# A nanobody against the PRC barrel of RimM

The surface covered by this nanobody was a stretch of strands and loops in which a histidine and several hydrophobic side chains lay among charged residues. It belonged to the PRC barrel domain of ribosome maturation factor RimM from Chlorobium phaeobacteroides. All structures and effects on binding described here were a computer model's best guesses, not measurements.

Target sequence: TGRAYLHELIGMKVLDGNRYEAGVISDILKMPAHEVYEVQANGRKILIPAVEEFVEEIDMAGRYMVVPRFDEF

Starting nanobody: EVKLVESGGGLVQPGGSLRLSCAASGFTDGPIMSGWYRQTPGKQRDLVADIFGNGKAIYGDSVKGRFTISRDNTKNTVYLQMNSLKPEDTAVYYCARTQRKGGNHHLYWGQGTQVTVSS

A model of the two together, with the target as the first chain:
């Protein structure tokens, strides 16, 4: 999951629980136990932990991920 | 220059409590995330808790319900309240914080504070 992996995620759509587009991945931070996604949404940048509690689905072919509780961020 | 200074570690009996503090200085604007991680000899650093700019927190499975991370923005300080301590909580606890600078995210660590839980 090196730097090539980060480039693949940049620009990916972030969908909420109703599968509406809520934002776009703008950067990824590496932490020792997990990654953190930076999401550009409605003129703001939001940090979302890349863990199963918050990220339900990642579809690399479709270029989206689903964060059902996005509105809590 | 940025600095993270941890305090509050020490020796405590099983069942006891400690409160760790991490005072930050020199950090600039950008989305922030702060957290606590711990390490025992021979093992990798484990997540204890992270707190995000919106106040939301995540915890390592082994500490859920016993530890609470919180933040005081007026003091630029992050806390870890550790209750119901067990011998397996013995570790060096590190404060971590991110800062976005020049288009890149940088991860900064404190020096660590020892927590020892022993009878």
């Amino acid at each position: 999951t090196g730097r090539a992996y980060l480039h693949e995620l940049i620009g990916m759509k972030v969908l909420d629980g109703n599968r509406y587009e809520a934002g776009v991945i703008s950067d990824i931070l590496k932490m020792p136990a997990h990654e953190v996604y930076e999401v550009q949404a409605n003129g703001r940048k939001i940090l979302i932990p890349a863990v199963e509690e918050f990220v339900e689905e990642i579809d690399m072919a479709g270029r989206y991920m689903v964060v059902p509780r996005f509105d809590e961020f | 220059e940025v600095k993270l200074v941890e305090s509050g570690g020490g020796l405590v009996q099983p069942g006891g409590s400690l409160r760790l503090s991490c005072a930050a200085s020199g950090f600039t604007d950008g989305p922030i995330m702060s957290g606590w991680y711990r390490q025992t000899p021979g093992k990798q650093r484990d997540l204890v808790a992270d707190i995000f700019g919106n106040g939301k927190a995540i915890y390592g499975d082994s500490v859920k319900g016993r530890f609470t991370i919180s933040r005081d923005n007026t003091k630029n300080t992050v806390y870890l309240q550790m209750n119901s301590l067990k011998p397996e909580d013995t570790a060096v606890y590190y404060c971590a914080r991110t800062q976005r600078k020049g288009g890149n995210h940088h991860l900064y660590w404190g020096q660590g504070t020892q927590v020892t839980v022993s009878s």

Residues are numbered sequentially along each chain, not by an antibody scheme. Each round mutated the nanobody, starting from the best design so far, and was judged against that design. Only improvements were carried forward.

## The CDR loops against the target's strands

Round 1 made Ile32Tyr in CDR1, where the isoleucine had only grazed target Leu47. The predicted change in binding was an increase, and the mutation was kept. Tyrosine also just grazed Leu47, but binder Met33 gained contact with target His34, and the binder's own Leu47 with target Ala33. The benefit may have been indirect.

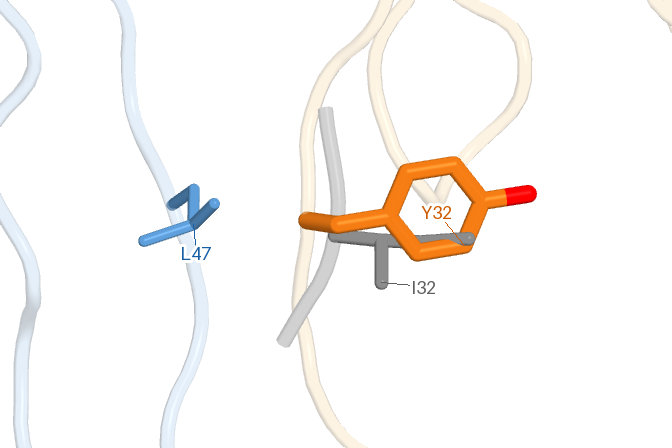
Ile32Tyr beside target Leu47, with the old side chain in gray, the new one in orange and the target in blue. Each close-up shows one of several predicted models, with close polar atoms joined by dashes; only those that persist from model to model count as bonds in the text.

Round 2 made Thr98Tyr in CDR3, where threonine had rested against target Leu29. Predicted affinity went down. Tyrosine touched both Leu29 and Met31 of the target, while binder Met33 left target His34. The bulky ring may have disturbed its neighbors despite the added contact.

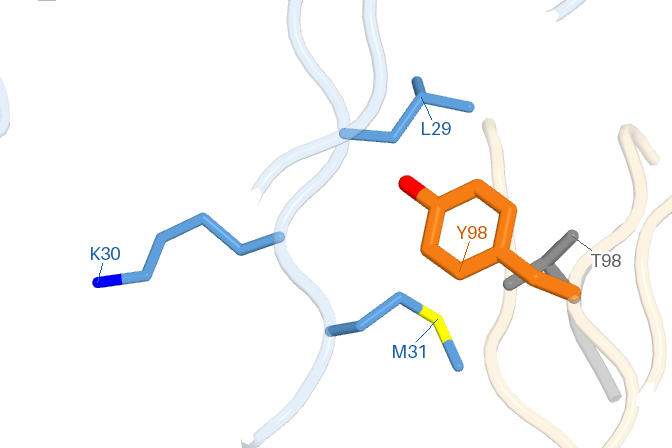
Thr98Tyr with target Leu29, Lys30 and Met31.

Round 3 combined Pro31Trp, Asn54His, Ile58Gln and Leu107Ile. On the target, the proline had touched Lys45 and Leu47, the asparagine Glu72 and Phe73, the isoleucine His34 and Phe54, and the leucine Met31 and Pro32. With these mutations, the modelled nanobody appeared to bind less tightly. Binder Gln58 gained a hydrogen bond to target His34, but His54 lost one to the target backbone, Trp31 left target Leu47, and Ile107 left target Pro32. No single mutation could be blamed.

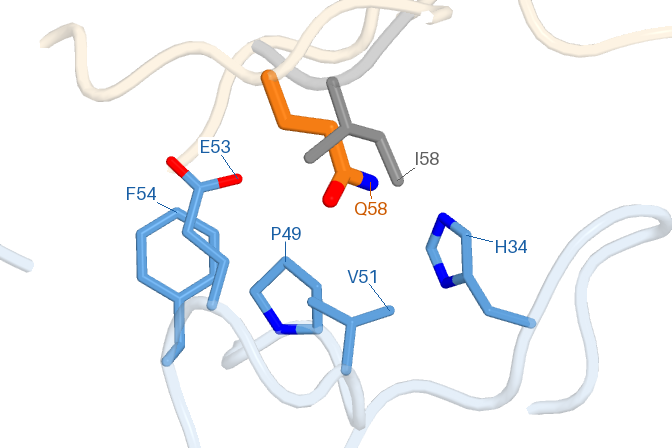
Ile58Gln with target His34, Pro49 and Phe54.

Round 4 made Leu107Trp, replacing the CDR3 leucine that lay against target Met31 and Pro32. The variant, modelled in complex with the target, was seemingly a much weaker binder. Of those partners, tryptophan kept only Met31, suggesting that its large, rigid ring fitted the site poorly.

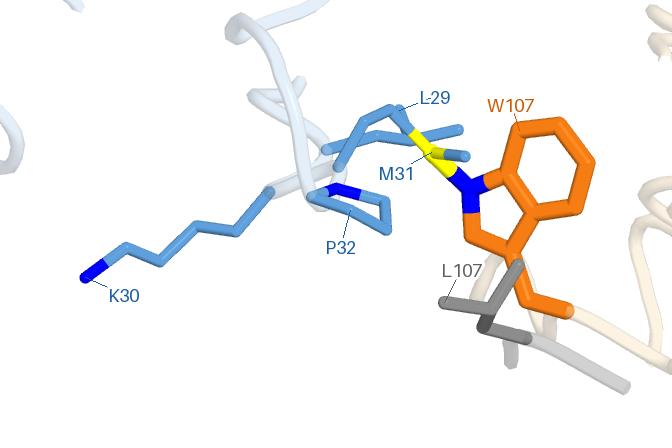
Leu107Trp with target Leu29, Met31 and Pro32.

## CDR2 near target Glu72 and Phe54

Round 5 brought Asn54Thr, where asparagine had hydrogen-bonded to the backbone of target Glu72 and touched target Phe73. The mutation tended to leave predicted binding alone. Threonine kept the hydrogen bond but lost Phe73, which binder Phe52 picked up, perhaps in compensation.

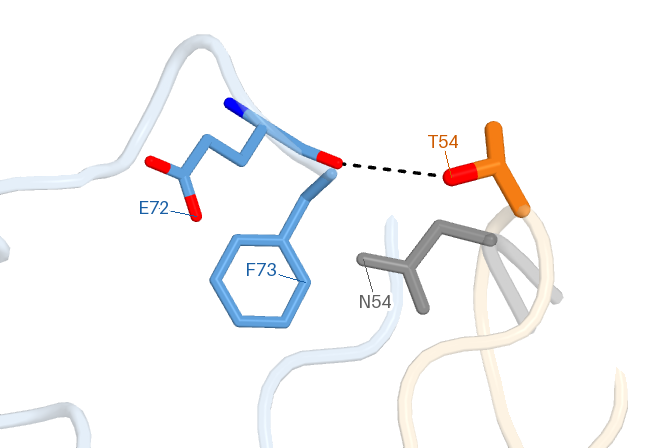
Asn54Thr with target Glu72 and Phe73.

Round 6 made Ile58Ser, where isoleucine had sat against target His34 and Phe54. The computed change in binding was a decrease. Serine only brushed target Glu53 and Phe54, and was probably too small and polar to cover the aromatic rings there.

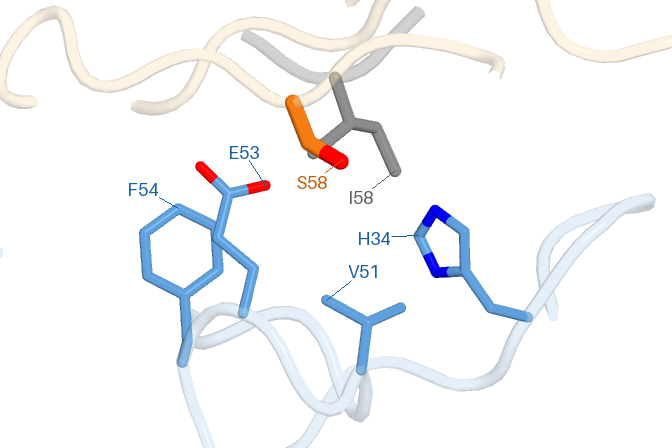
Ile58Ser with target His34, Glu53 and Phe54.

Round 7 tried Ile58Leu against the same two target rings. Predicted affinity stayed about level. Leucine lay against target His34, Pro49 and Val51, so a hydrophobic side chain of equal size apparently served even with somewhat different partners.

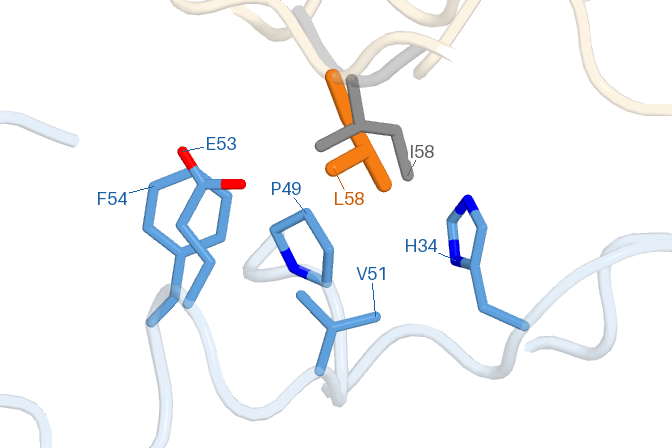
Ile58Leu with target His34, Pro49, Val51 and Phe54.

## Across the strands, from target Glu38 to His34

Round 8 made His105Val in CDR3. Histidine had touched target Asp27 and Leu29 and hydrogen-bonded to target Glu38. With valine, the nanobody was predicted to bind less tightly. Only the Leu29 contact survived. Valine's short side chain cannot form a hydrogen bond, which plausibly contributed to the loss.

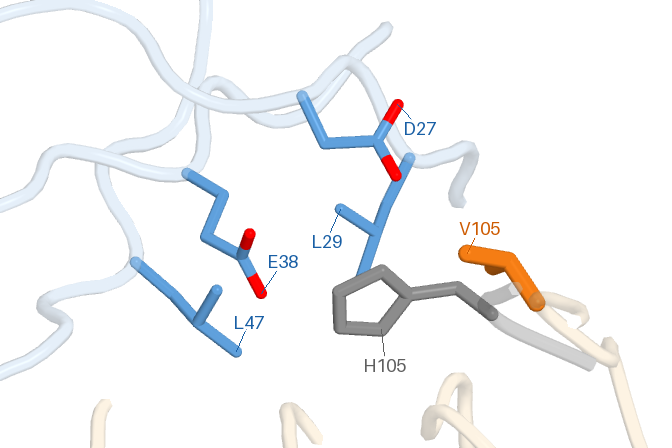
His105Val with target Asp27, Leu29 and Glu38.

Round 9 combined Pro31Ala, Phe52Tyr, Thr98Arg and Arg100Lys. On the target, the proline had touched Lys45 and Leu47, the phenylalanine His34 and Pro49, and the threonine Leu29, while the arginine had formed salt bridges with Asp27 and Glu38. The modelled variant seemed a far weaker binder. Tyr52 and Arg98 gained hydrogen bonds to the target, but Ala31 lost target Lys45 and Lys100 lost the bridge to target Glu38. Their effects could not be separated.

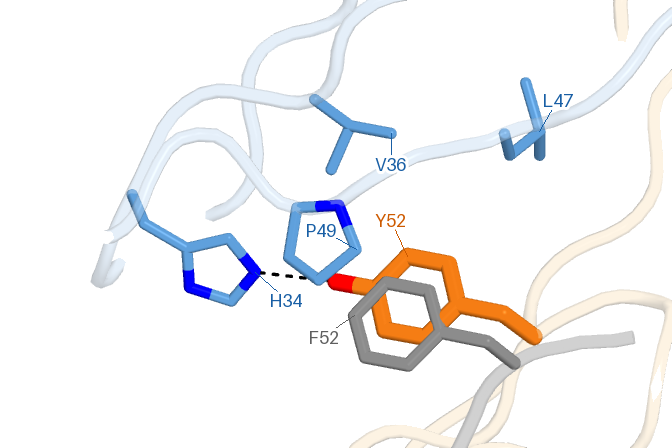
Phe52Tyr with target His34, Val36 and Pro49.

Round 10 joined Lys56Tyr, Ile58Thr, His105Met and Leu107Ile. The original residues' target partners had included Glu72, Phe54, Glu38 and Pro32, respectively. Together the mutations worsened predicted binding greatly. Each of those contacts disappeared, although Tyr56 found a hydrogen bond to target Glu53. Several losses may have added up.

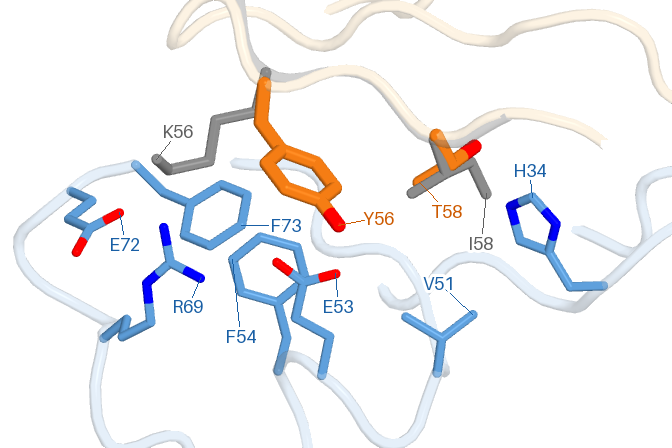
Lys56Tyr and Ile58Thr with target His34, Glu53, Phe54 and Glu72.

Round 11 made Met33His in CDR1, where methionine had nestled against target Met31, His34 and Val36. The predicted effect was a decrease in binding. Histidine kept Met31 and Val36, but a polar ring probably suited these greasy partners less well than flexible methionine.

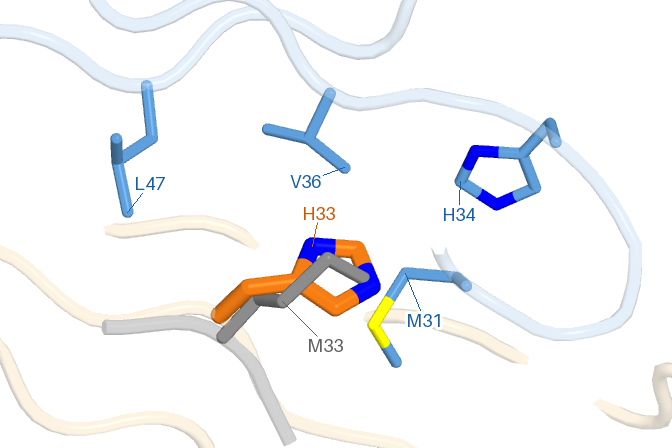
Met33His with target Met31, His34 and Val36.

Round 12 tested Ile58Thr alone, again replacing the isoleucine against target His34 and Phe54. Computed affinity fell. Threonine retained only Phe54. Alongside serine and leucine, this suggested that the position needed a fairly large hydrophobic side chain.

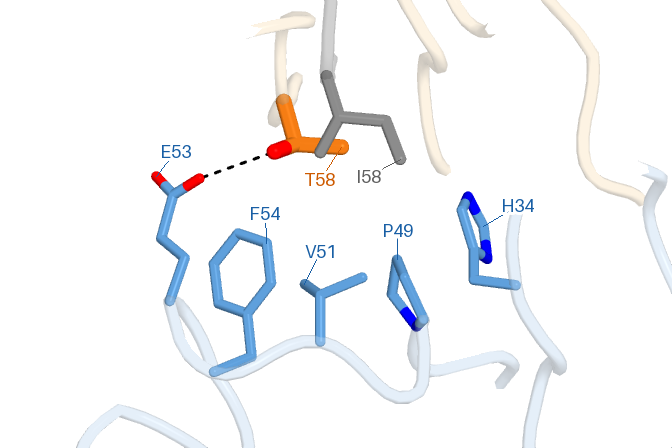
Ile58Thr with target His34, Pro49 and Phe54.

Round 13 combined Asp50Leu, Phe52Asp, Arg100Lys and Gly103Tyr. The aspartate had hydrogen-bonded to target His34, and the phenylalanine had touched target His34 and Pro49. The arginine had paired with target Asp27 and Glu38, and the glycine had skimmed that same Asp27. With these mutations, the nanobody was expected to bind far less tightly. The model could not place it reliably, so no new contacts could be read. Burying a charge in place of phenylalanine was one possible cause among several.

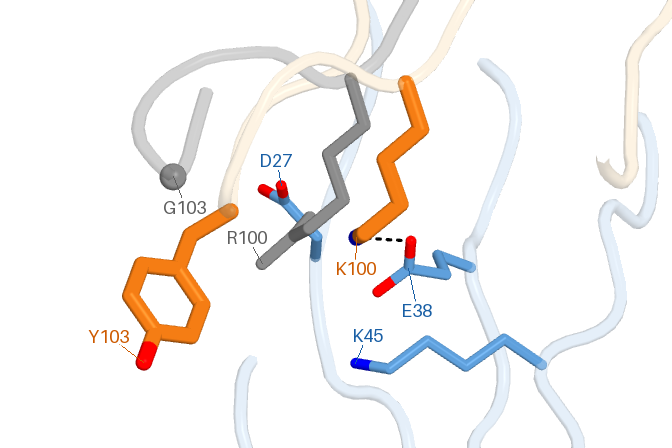
Arg100Lys and Gly103Tyr with target Asp27, Glu38 and Lys45.

## Around target Leu47, Glu72 and Phe73

Round 14 made Lys56Gly. Lysine had lain along target Phe54 and Phe73 and formed a salt bridge with target Glu72, close to the like charge of target Arg69. The modelled variant seemed about as good a binder. Glycine made no lasting contact, but binder Phe52 reached both target phenylalanines. That shift, or relief of charge repulsion, may have offset the lost bridge.

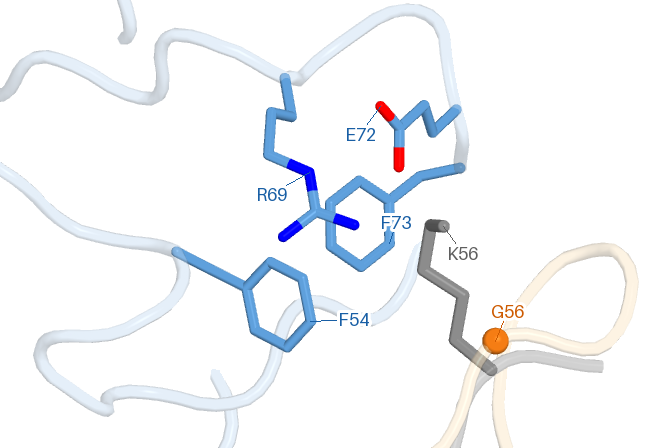
Lys56Gly with target Phe54, Arg69, Glu72 and Phe73.

Round 15 brought Tyr32Phe, where tyrosine had lightly touched target Leu47. This left predicted binding essentially alone. Phenylalanine made the same faint contact, so the hydroxyl group probably mattered little.

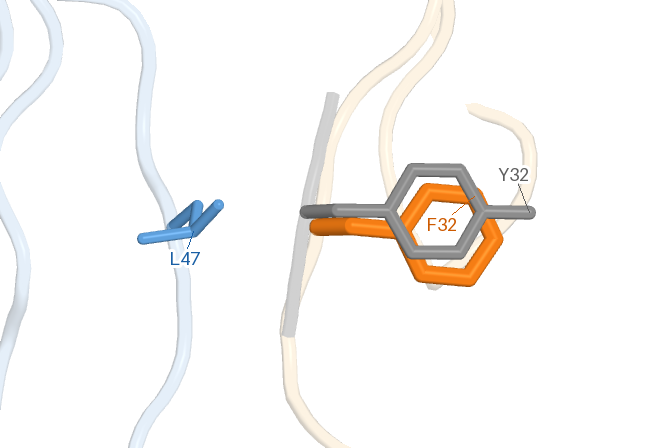
Tyr32Phe with target Leu47.

Round 16 combined Pro31Phe, Tyr32Leu, Asn54Gly and Ala57Thr. On the target, the proline had touched Lys45 and Leu47, the tyrosine had grazed Leu47, and the asparagine had held Glu72 and Phe73. The alanine had no regular partner. The predicted change in binding was negligible. Leu32 settled against target Leu47, Phe31 lost steady contact, and Gly54 and Thr57 only brushed the target. Gains and losses may have cancelled.

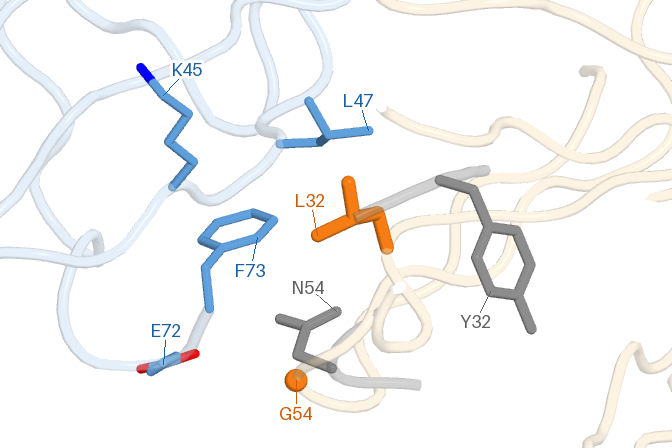
Asn54Gly and Tyr32Leu with target Lys45, Leu47, Glu72 and Phe73.

Round 17 made Asn54Gly alone, removing the side chain that bonded to the backbone of target Glu72 and touched target Phe73. Predicted affinity went up, and the mutation joined Tyr32 in the best design so far. Glycine hardly reached either partner, but binder Phe52 gained target Phe73, Met33 gained target Leu47, and Lys56 gained target Arg69. The first two gains had also accompanied Asn54Thr, so they did not explain the result. Glycine's backbone freedom may have let CDR2 settle more comfortably.

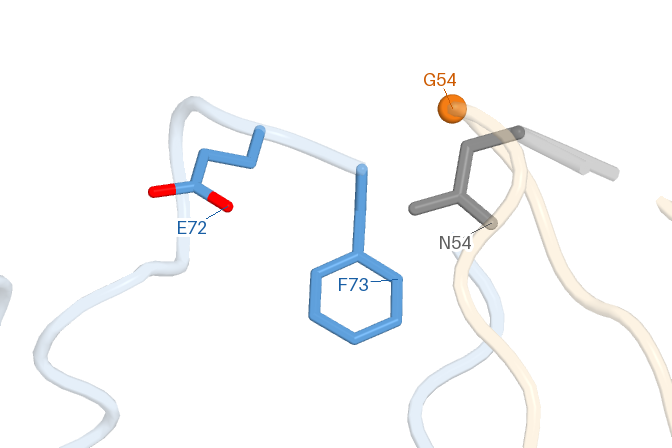
Asn54Gly with target Glu72 and Phe73.

## CDR2 together with CDR3

Round 18 combined Phe52Thr, Lys56Tyr, Ala57Arg and His105Met. The phenylalanine had covered target Val36, Leu47, Pro49 and Phe73. The lysine had paired with target Glu72, the alanine had grazed target Glu53 and Phe54, and the histidine had bonded to target Glu38. With this set, the modelled nanobody appeared to bind much less tightly. Thr52 kept only target Leu47 and Pro49, and both the hydrogen bond and binder Arg100's salt bridge to Glu38 vanished. These losses may have outweighed Tyr56's new hydrogen bonds to the target backbone.

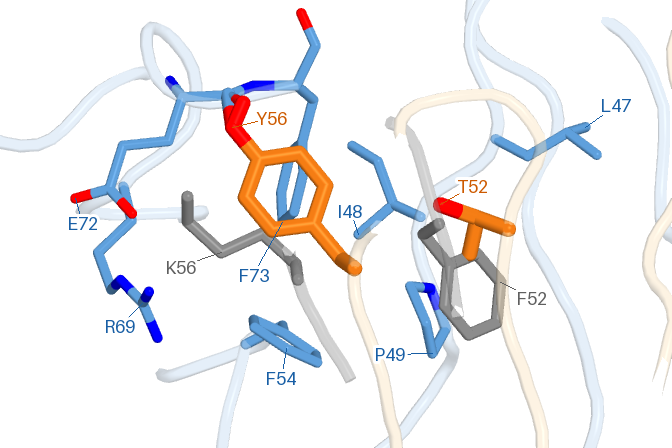
Lys56Tyr and Phe52Thr with target Leu47, Pro49, Glu72 and Phe73.

Round 19 combined Lys56Pro, Ala57Thr, Ile58Leu and Arg100Leu. The lysine and arginine had bridged to target Glu72 and Glu38, respectively, while lying near the positive target residues Arg69 and Lys45. The alanine had grazed target Glu53 and Phe54, and the isoleucine had covered target His34, Pro49, Val51 and Phe54. Modelled in complex, the variant was seemingly a stronger binder, and all four mutations were kept. Pro56 rested against target Phe54, Glu72 and Phe73, and Leu58 against target His34 and Val51, while Thr57 and Leu100 made only glancing contacts. Removing charge repulsion may have repaid the lost salt bridges, but no mutation could be credited alone.

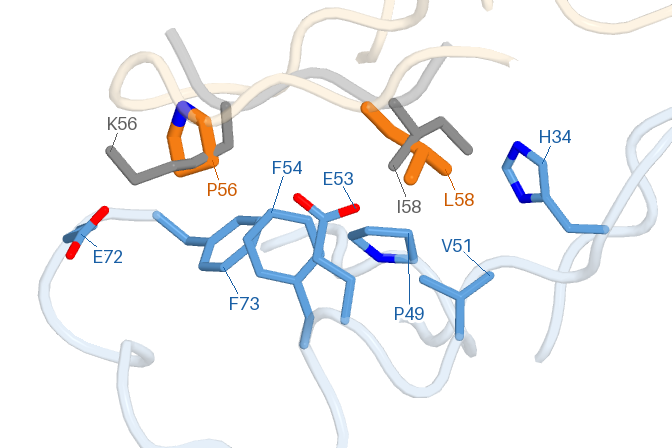
Lys56Pro and Ile58Leu with target His34, Val51, Phe54, Glu72 and Phe73.

## The whole interface

The best design overall carried Ile32Tyr, Asn54Gly, Lys56Pro, Ala57Thr, Ile58Leu and Arg100Leu. It was predicted to bind far better than the starting nanobody, with a confidently modelled interface.

Final nanobody: EVKLVESGGGLVQPGGSLRLSCAASGFTDGPYMSGWYRQTPGKQRDLVADIFGGGPTLYGDSVKGRFTISRDNTKNTVYLQMNSLKPEDTAVYYCARTQLKGGNHHLYWGQGTQVTVSS

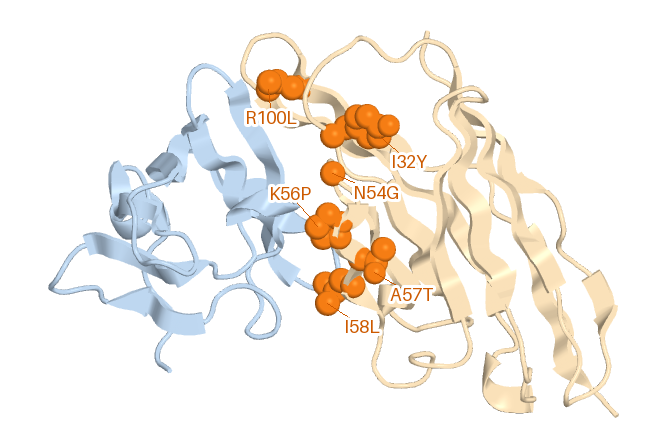
The final complex, with the target in pale blue, the binder in pale orange and side chains that differ from the start as orange spheres.

The predictions favored a largely hydrophobic binding face. On the binder, this meant methionine at 33 against target Met31 and Leu47, phenylalanine at 52 over target Val36, Leu47, Pro49 and Phe73, and isoleucine or leucine at 58 beside target His34. Binder Leu107 and the unmutated framework residues Tyr37 and Trp109 covered target Met31 and Pro32. Hydrogen bonds ran from binder Asp50 to target His34 and from binder His105 to target Glu38, although Asp50, like Phe52, was never mutated alone.

Around that core, the predictions favored an aromatic ring at binder position 32 and glycine at 54, and did not require salt bridges from 56 or 100, where like charges lay nearby. They disfavored small polar residues at 58, histidine at 33, valine at 105, and bulky rings at 98 or 107.